# Reading an antibody interface with a Burkholderia DUF2528 family protein

Target sequence, possibly one domain of the protein: MKKIYELTYADGYRMKVEIDHSIMTDEQLHEINSFWGGAASRAARDGVLNAVLMMFCTTFMDACIEFMDPVAAFDKGDIEGWPPISGTHGIRVVDFEPFDFEPENVDVREVM

Starting antibody Fv: VH: EVQLQQSGAELVKPGASVKLSCKASGYTSYYVYIHWVKQRPGRGLEWIGRINLNSGSTKYNEKFKSKATLTVDKPSSTAYMQLSSLTSEDSAVYYCARTEFLKTLKLEYWGQGTTLTVSS VL: QAVVTQESALTTSPGETVTLTCRSSTGAVTGAHLANWVQEKPDHLFTGLIGGTSSRVPGVPARFSGSLIGNKAALTITGAQTEDEAIYFCALHSDGIFVFGGGTKLTVL

In silico complex, binder last:
């Protein structure tokens, strides 16, 4: 069963991820979550699916900064603790907003 | 066919260091980890740490952080564990075992073990 | 930190069903622990049986099954055979590390 989740980091970043729950089972979600410290508290607080998706969003954002092709970085195994994200392992990035790191978007204001 | 071949028995003096090896053959992927496990008579098994065969990324049991250093030689698919400042407490059989991430975390394949004896 | 506890020894007979258990000092064993079962036979021959609580390693006989029973991980051997005489270790996973139990010596008479 495939479901699409919209992930929003504050008001600044949005992406969509498709999860195939017949492949990305609770066992697989626990395997991803438990790779990182703090797994039990994240799962208790948010549930294991949300714990994984919340970590995925920030990890993907970091990959967008570090790599020209973040999807390829995951798929080549350059992002430890995460599967390929083209759908073969039950997670597929459907859509994501590009980062806009242009100087023109910086506002300057004197405070004092 | 996946196989893990470990280096031979070691007899070393206290205070020395030793480097044990575990050569993996057969299928591999970016998600393969080699785990190291210590067995002392009557003491069961202790997990030491793991290393990714592709990236060299490591995770250690805190008990072993100052004792063991895990490395990998990617071209030969060989994992290494160096044990430092050896004492008689380090005398044990050391195993390597293989998991693949997102394959239900099975400790599926084991090496034959390397016996380390620390003696004056 | 966590202590993983198993029966020290169990005795069964050929054809009988026997269940080995694995308990954690920190609380109930759940699917999150991705429990592993490993068999040790004479001369340090280790073989993985089960990972992820219940997923059988390919080639492991179907008489071996893994489950959660109560607050424990369990290995059940349905129709034990004489060659199943061995030491069985469980390992529980959390936060990227494994903790092994002390092992159960299974005798088949």
């Amino acid at each position: 069963m495939k479901k699409i989740y919209e992930l929003t980091y504050a008001d600044g970043y949005r992406m969509k991820v498709e999860i195939d729950h017949s492949i990305m089972t609770d066992e697989q979600l626990h395997e991803i979550n438990s790779f990182w410290g703090g797994a039990a508290s994240r799962a208790a607080r948010d549930g294991v699916l949300n714990a994984v998706l919340m970590m995925f969003c920030t990890t993907f954002m970091d990959a967008c900064i570090e790599f020209m092709d973040p999807v390829a970085a995951f798929d080549k195994g350059d992002i430890e603790g995460w599967p390929p994200i083209s759908g073969t392992h039950g997670i597929r990035v459907v859509d994501f907003e590009p980062f806009d790191f242009e100087p023109e978007n910086v506002d300057v204001r004197e405070v004092m | 066919e996946v196989q893990l071949q470990q280096s031979g028995a070691e007899l070393v003096k206290p205070g020395a260091s030793v480097k044990l090896s575990c050569k993996a053959s057969g299928y591999t992927s970016y998600y393969v980890y080699i785990h190291w496990v210590k067995q002392r008579p009557g003491r069961g098994l202790e997990w030491i740490g793991r290393i990714n065969l592709n990236s060299g990324s490591t995770k250690y049991n805190e008990k072993f952080k100052s004792k063991a250093t895990l490395t990998v030689d990617k071209p030969s698919s060989t994992a290494y564990m160096q044990l430092s400042s050896l004492t008689s407490e380090d005398s044990a059989v050391y195993y390597c075992a293989r998991t693949e991430f997102l394959k239900t975390l099975k400790l599926e394949y084991w090496g034959q073990g390397t016996t380390l004896t620390v003696s004056s | 930190q966590a202590v993983v506890t198993q029966e020290s020894a169990l005795t069964t007979s050929p054809g009988e069903t026997v269940t080995l258990t694995c308990r954690s000092s920190t609380g109930a064993v759940t699917g999150a622990h991705l429990a592993n079962w490993v068999q040790e036979k004479p001369d340090h021959l280790f073989t993985g049986l089960i990972g992820g609580t219940s997923s059988r390693v390919p080639g492991v006989p179907a008489r071996f099954s893994g489950s959660l029973i109560g607050n424990k991980a369990a290995l059940t051997i349905t129709g034990a055979q004489t060659e199943d005489e061995a030491i069985y270790f469980c390992a529980l996973h959390s936060d990227g590390i494994f903790v092994f139990g002390g092992g159960t010596k299974l005798t088949v008479l």

HC and LC mark the antibody's heavy and light chains, and residues without either label belong to the target. Numbering runs sequentially along each chain.

The site includes a helical stretch from Glu27 to Phe35 and a loop region from Gly77 to Pro84. At the start, HC Phe101 lies against both, while the backbone of the third HC loop (CDR-H3) hydrogen-bonds to Gln28 and Glu31. HC Tyr33 and HC Ser57 hydrogen-bond to Glu80, and the LC gathers around His30 and Ser34.

Every structure and binding effect described here, however believable, is computed rather than measured.

## Trial 1: HC T104I and LC A32S

What happens when CDR-H3 trades a hydroxyl for hydrocarbon and CDR-L1 gains a hydroxyl?

Result: Predicted affinity rises, and this variant becomes the running best. HC Ile104 keeps the threonine's backbone hydrogen bond to Glu31 and adds contact with Glu27 and Gln28, probably using their nonpolar stems. LC Ser32 exchanges the alanine's contact with His30 for a backbone hydrogen bond to Ser34, while LC His93 loses its hydrogen bond there. Either substitution could supply the gain.

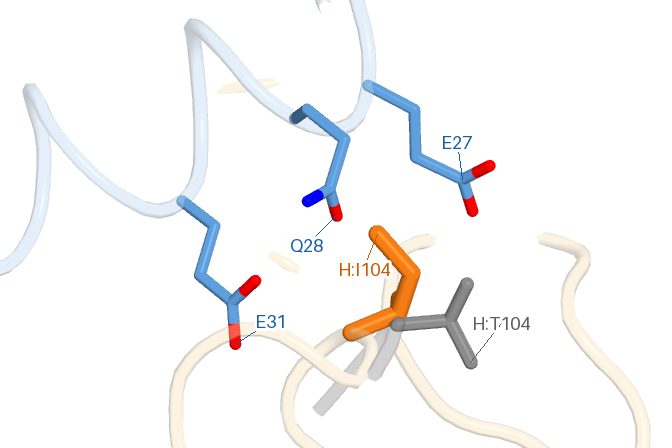
HC T104I beside Glu27, Gln28 and Glu31, with the old side chain gray, the new one orange and target residues blue. Dashes in these pictures mark polar contacts in a single prediction; a bond that most other predictions lack is treated as absent in the text.

## Trial 2: HC Y31F/I104P

How does a phenylalanine in CDR-H1 fare alongside a proline in CDR-H3?

Result: Computed binding goes down sharply. HC Phe31 settles against Gly77 and Pro84, which the tyrosine only grazed. HC Pro104, however, loses the Gln28 contact and the backbone hydrogen bond to Glu31, and HC Phe101 leaves Phe35. Proline has no backbone NH to donate, making it the likelier cause.

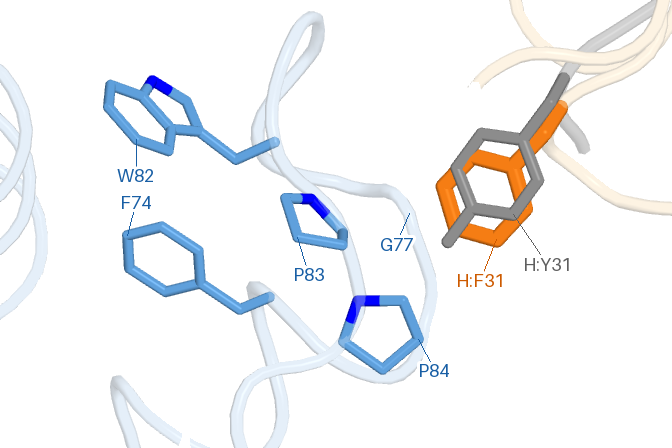
HC Y31F with Phe74, Gly77, Trp82, Pro83 and Pro84.

## Trial 3: HC R50V and LC S54N

What follows from removing a charge in CDR-H2 and adding an amide in CDR-L2?

Result: The predicted effect is negative. LC Asn54 forms a hydrogen bond to Glu27, which the serine hardly reached. HC Val50 loses the arginine's faint touch on Phe35. These contacts do not explain the decline, though the arginine may support neighbouring loops or complement this acidic target.

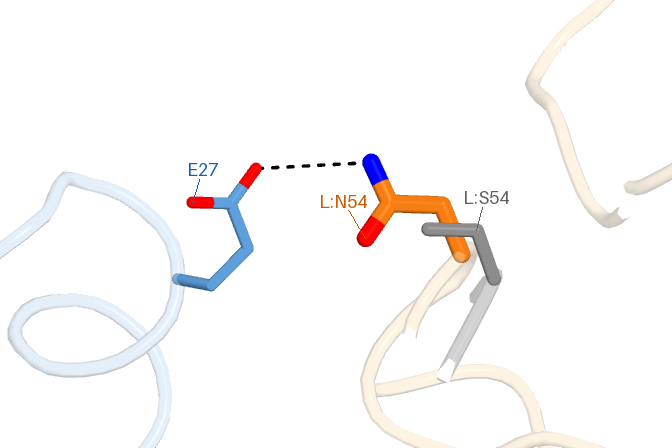
LC S54N next to Glu27.

## Trial 4: HC F101L and LC S32G

What do smaller residues in CDR-H3 and CDR-L1 do?

Result: The pair is predicted to be very harmful. HC Phe101 touched Glu31, Ile32, Phe35, Gly81 and Trp82, but leucine retains only Glu31 and Gly81. LC Gly32 also loses the serine's backbone hydrogen bond to Ser34. The vanished hydrophobic contacts suggest that leucine cannot fill the space of the ring, although the substitutions are not separated.

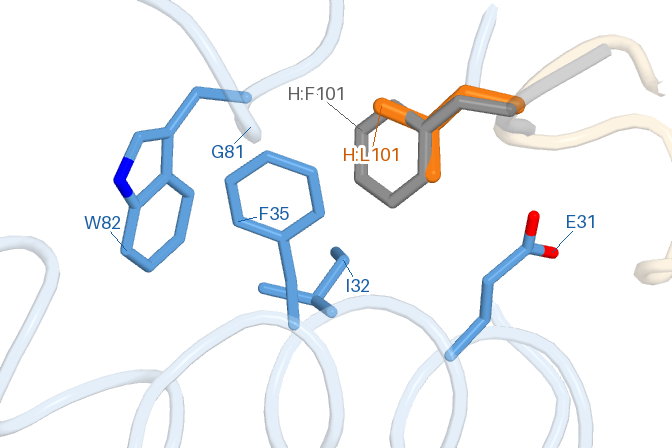
HC F101L among Glu31, Ile32, Phe35, Gly81 and Trp82.

## Trial 5: LC G31L/H93F

How does the design respond to more hydrophobic side chains in CDR-L1 and CDR-L3?

Result: Computed binding goes up, making this the running best. LC Leu31 rests against His30, which the glycine only skimmed. LC Phe93 keeps the histidine's contact with Ser34. The histidine had already lost its hydrogen bond there, so a nonpolar ring probably sacrifices little. The credit cannot be divided between the two.

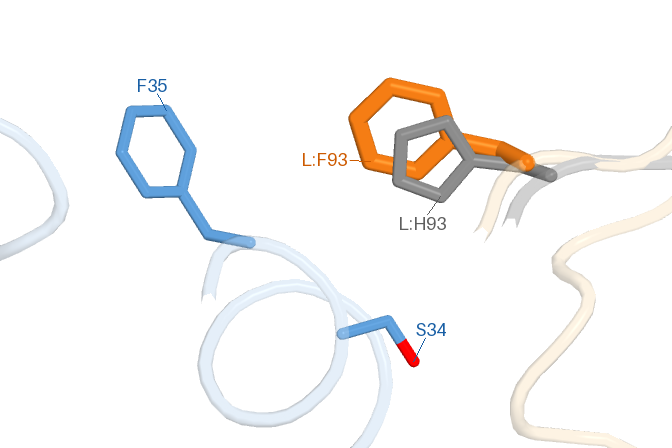
LC H93F near Ser34 and Phe35.

## Trial 6: HC I104T/L105P

What if CDR-H3 regains its original threonine, with a proline next door?

Result: Predicted affinity falls steeply. HC Thr104 hydrogen-bonds to Glu27 but lacks the isoleucine's Gln28 contact. Both replaced residues made backbone hydrogen bonds to Glu31, and both bonds disappear. Since threonine made that bond in the starting design, HC Pro105 probably disturbs the loop as well as removing its own NH.

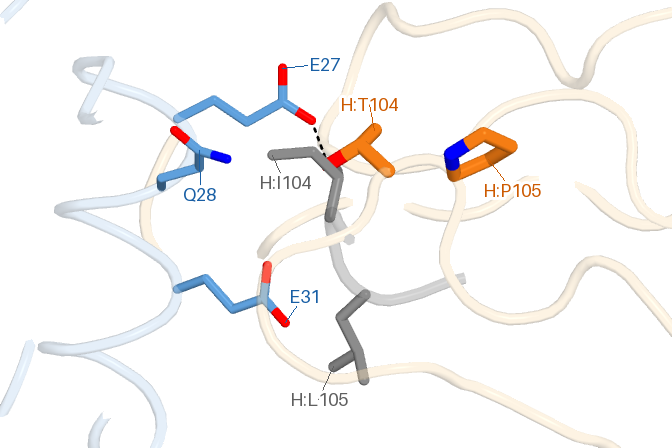
HC I104T/L105P with Glu27, Gln28 and Glu31.

## Trial 7: HC E100Y and LC S94N

What comes of a tyrosine in CDR-H3 and an asparagine in CDR-L3?

Result: These substitutions are predicted to be harmful. HC Tyr100, like the glutamate before it, only brushes Glu31, and LC Asn94 loses the serine's marginal contact with Ser34. Such small changes leave the result unexplained; the original residues may help shape their loops.

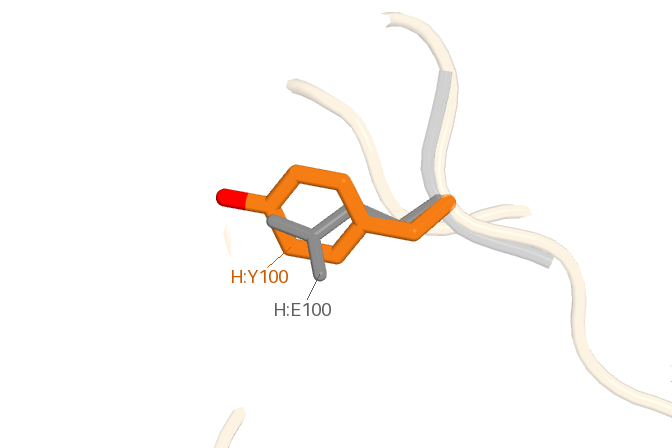
HC E100Y, with no target residue close enough to be drawn.

## Trial 8: LC L34A/S94D

What is the effect of trimming a CDR-L1 leucine and placing an acid in CDR-L3?

Result: The predicted effect is strongly negative, and the variant cannot be placed reliably on the target. Its contacts are therefore unknown. LC Leu34 had covered His30, Glu31 and Ser34, a span alanine is unlikely to match. LC Asp94 replaces a serine at the fringe of Ser34 and adds negative charge facing an acidic protein. Either could be responsible.

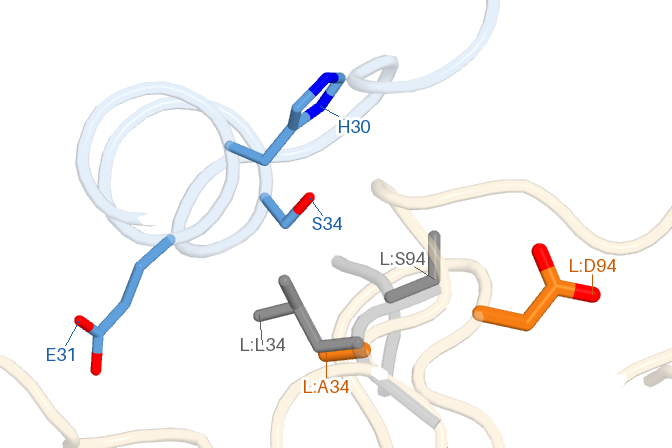
LC L34A/S94D laid onto the earlier design's pose, with His30, Glu31 and Ser34.

## Trial 9: HC Y30F/L102T

What happens when CDR-H1 loses a hydroxyl and CDR-H3 gains one?

Result: Computed binding goes down. HC Phe30 preserves the tyrosine's contacts with Lys76 and Gly77. HC Thr102 still touches Pro83 and His89, but loses the leucine's Ile32 contact and its backbone hydrogen bonds to Gln28 and Glu31. A shorter, more polar side chain may seat the loop less well.

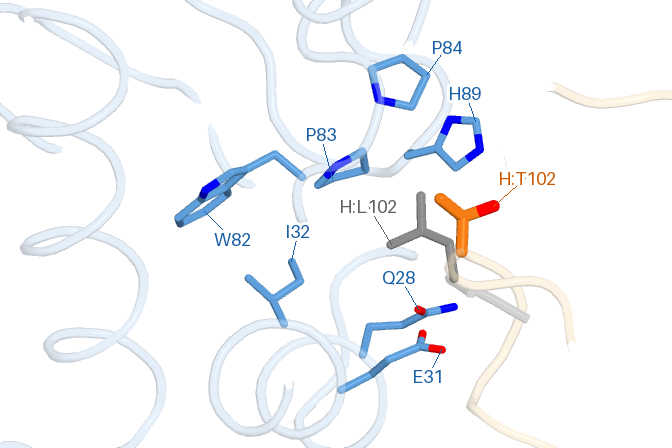
HC L102T among Gln28, Glu31, Ile32, Pro83 and His89.

## Trial 10: HC S57N and LC S32G

How does an asparagine in CDR-H2 combine with a glycine in CDR-L1?

Result: The predicted effect is positive, and this pair enters the running best. HC Asn57 lies against Glu80 in place of the serine's hydrogen bond, while HC Asn52 and HC Ser55 gain hydrogen bonds to that carboxylate. This richer network may outweigh losses elsewhere, including the contact of LC Leu31 with His30.

LC Gly32 gives up the serine's hydrogen bond to His30 but keeps the backbone bond to Ser34. Glycine is evidently tolerated here, which points further toward HC F101L as the problem in trial 4.

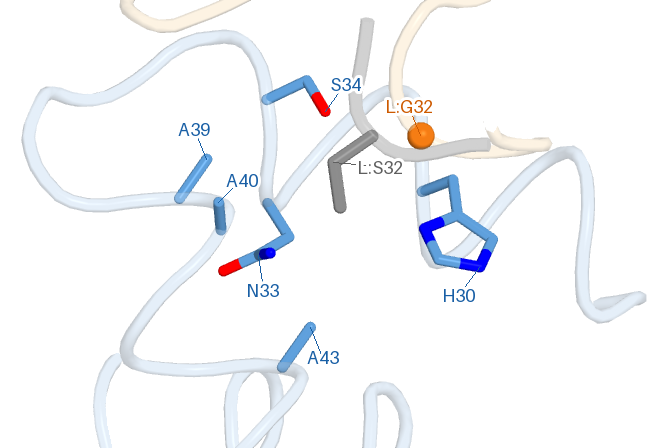
LC S32G near His30, Asn33, Ser34, Ala39 and Ala40.

## Trial 11: HC Y31I/I104K

What do an isoleucine in CDR-H1 and a positive charge in CDR-H3 bring?

Result: Predicted affinity falls a long way. HC Lys104 forms a salt bridge with Glu27 and keeps the backbone bond to Glu31. HC Ile31, though, loses the tyrosine's contact with Pro84, and HC Tyr30 comes away from Lys76 and Gly77. An exposed salt bridge may be worth too little to offset a loosened CDR-H1.

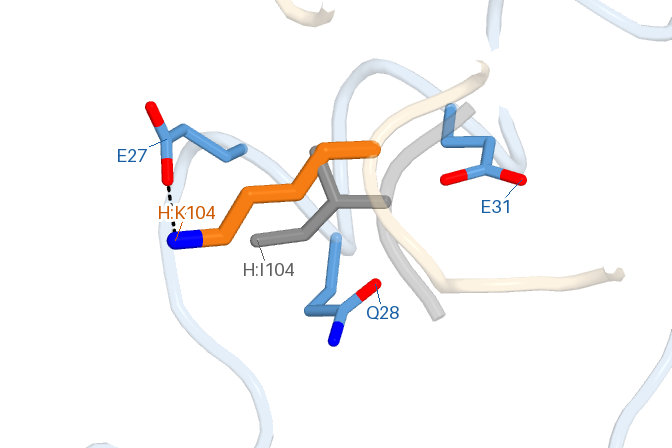
HC I104K beside Glu27, Gln28 and Glu31.

## Trial 12: HC Y30F and LC G32K

How does the CDR-H1 phenylalanine fare when paired with a lysine in CDR-L1?

Result: Computed binding goes down heavily. HC Phe30 again keeps Lys76 and Gly77. LC Lys32 retains the backbone bond to Ser34 and adds contact with His30 and Ala40, but HC Ile104 loses its bond to Glu31 and HC Leu102 leaves His89. The long side chain may shift the antibody's position. HC Y30F appears in two unfavorable pairs, so it may also contribute.

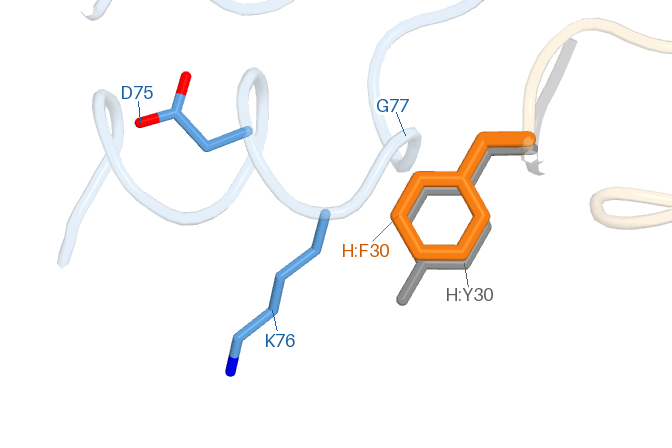
HC Y30F with Asp75, Lys76 and Gly77.

## Trial 13: LC G32A/G96N

What happens when glycines in CDR-L1 and CDR-L3 acquire side chains?

Result: Predicted affinity falls. Both positions keep their backbone bonds to Ser34, and LC Ala32 adds contact with His30. LC Asn96 leans on Phe35 and hydrogen-bonds to its backbone, but HC Arg50 and LC Phe93, which touch Phe35 in the running best, now lose it. The asparagine may be displacing better partners.

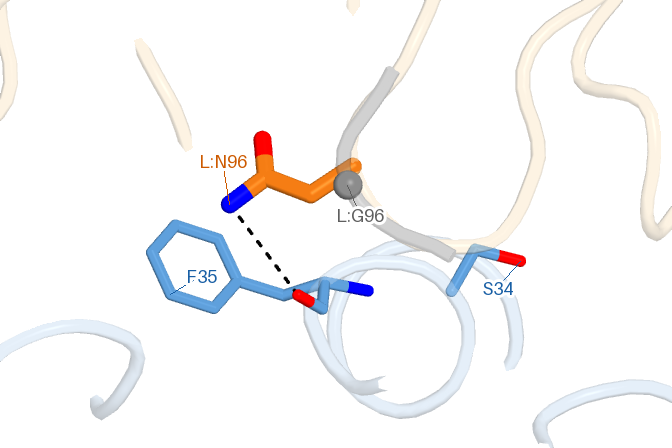
LC G96N beside Ser34 and Phe35.

## Trial 14: HC Y30T and LC G32V

What results from branched side chains in CDR-H1 and CDR-L1?

Result: The pair is predicted to be harmless but no real help, so the running best stands. HC Thr30 largely gives up the tyrosine's contacts with Lys76 and Gly77. LC Val32 keeps the Ser34 bond and reaches Ala39 and Ala40, while LC Leu31 regains His30. A loss and a gain may cancel, or both may matter little.

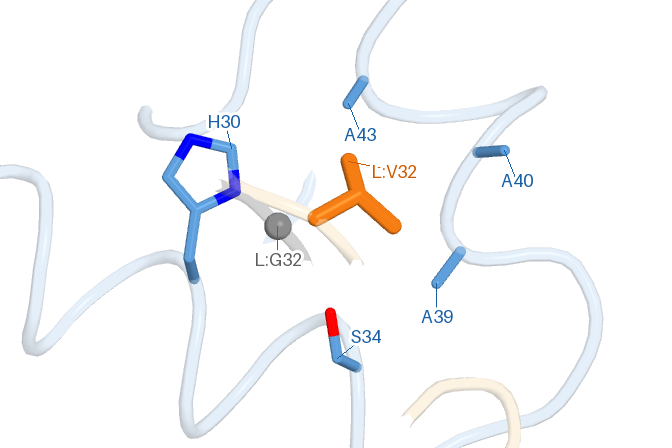
LC G32V near His30, Ser34, Ala39, Ala40 and Ala43.

## The final design

The best design overall comes from trial 10 and carries HC T104I/S57N and LC G31L/A32G/H93F. Its computed binding is far better than at the start, and its interface is predicted with confidence.

Final sequence: VH: EVQLQQSGAELVKPGASVKLSCKASGYTSYYVYIHWVKQRPGRGLEWIGRINLNSGNTKYNEKFKSKATLTVDKPSSTAYMQLSSLTSEDSAVYYCARTEFLKILKLEYWGQGTTLTVSS VL: QAVVTQESALTTSPGETVTLTCRSSTGAVTLGHLANWVQEKPDHLFTGLIGGTSSRVPGVPARFSGSLIGNKAALTITGAQTEDEAIYFCALFSDGIFVFGGGTKLTVL

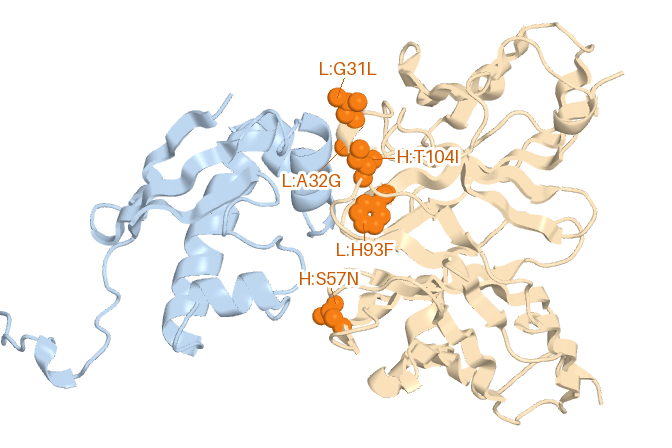
The whole final complex, with the target pale blue, the binder pale orange and side chains that differ from the start as orange spheres.

## What this target wants from a binder

Every trial paired two substitutions, so preferences at single positions are inferences. At the centre, the predictions favor an aromatic ring at HC 101 against Ile32, Phe35 and Trp82, with leucine at HC 102 and isoleucine at HC 104. The CDR-H3 backbone should stay free to hydrogen-bond to Glu31.

Around Glu80, they favor neutral polar groups: HC Tyr33, HC Asn52, HC Ser55 and HC Asn57. An aromatic residue at HC 31 suits Pro84. Along the helix, they favor hydrophobic residues at LC 34 and LC 93, a small or compact residue at LC 32, and glycine at LC 96, preserving the backbone bonds to Ser34.

The predictions argue against proline at HC 104 or HC 105, shrinking HC Phe101, HC Leu102 or LC Leu34, and crowding Phe35. They also caution against chasing Glu27, since no variant with a new hydrogen bond or salt bridge to it improved on the running best.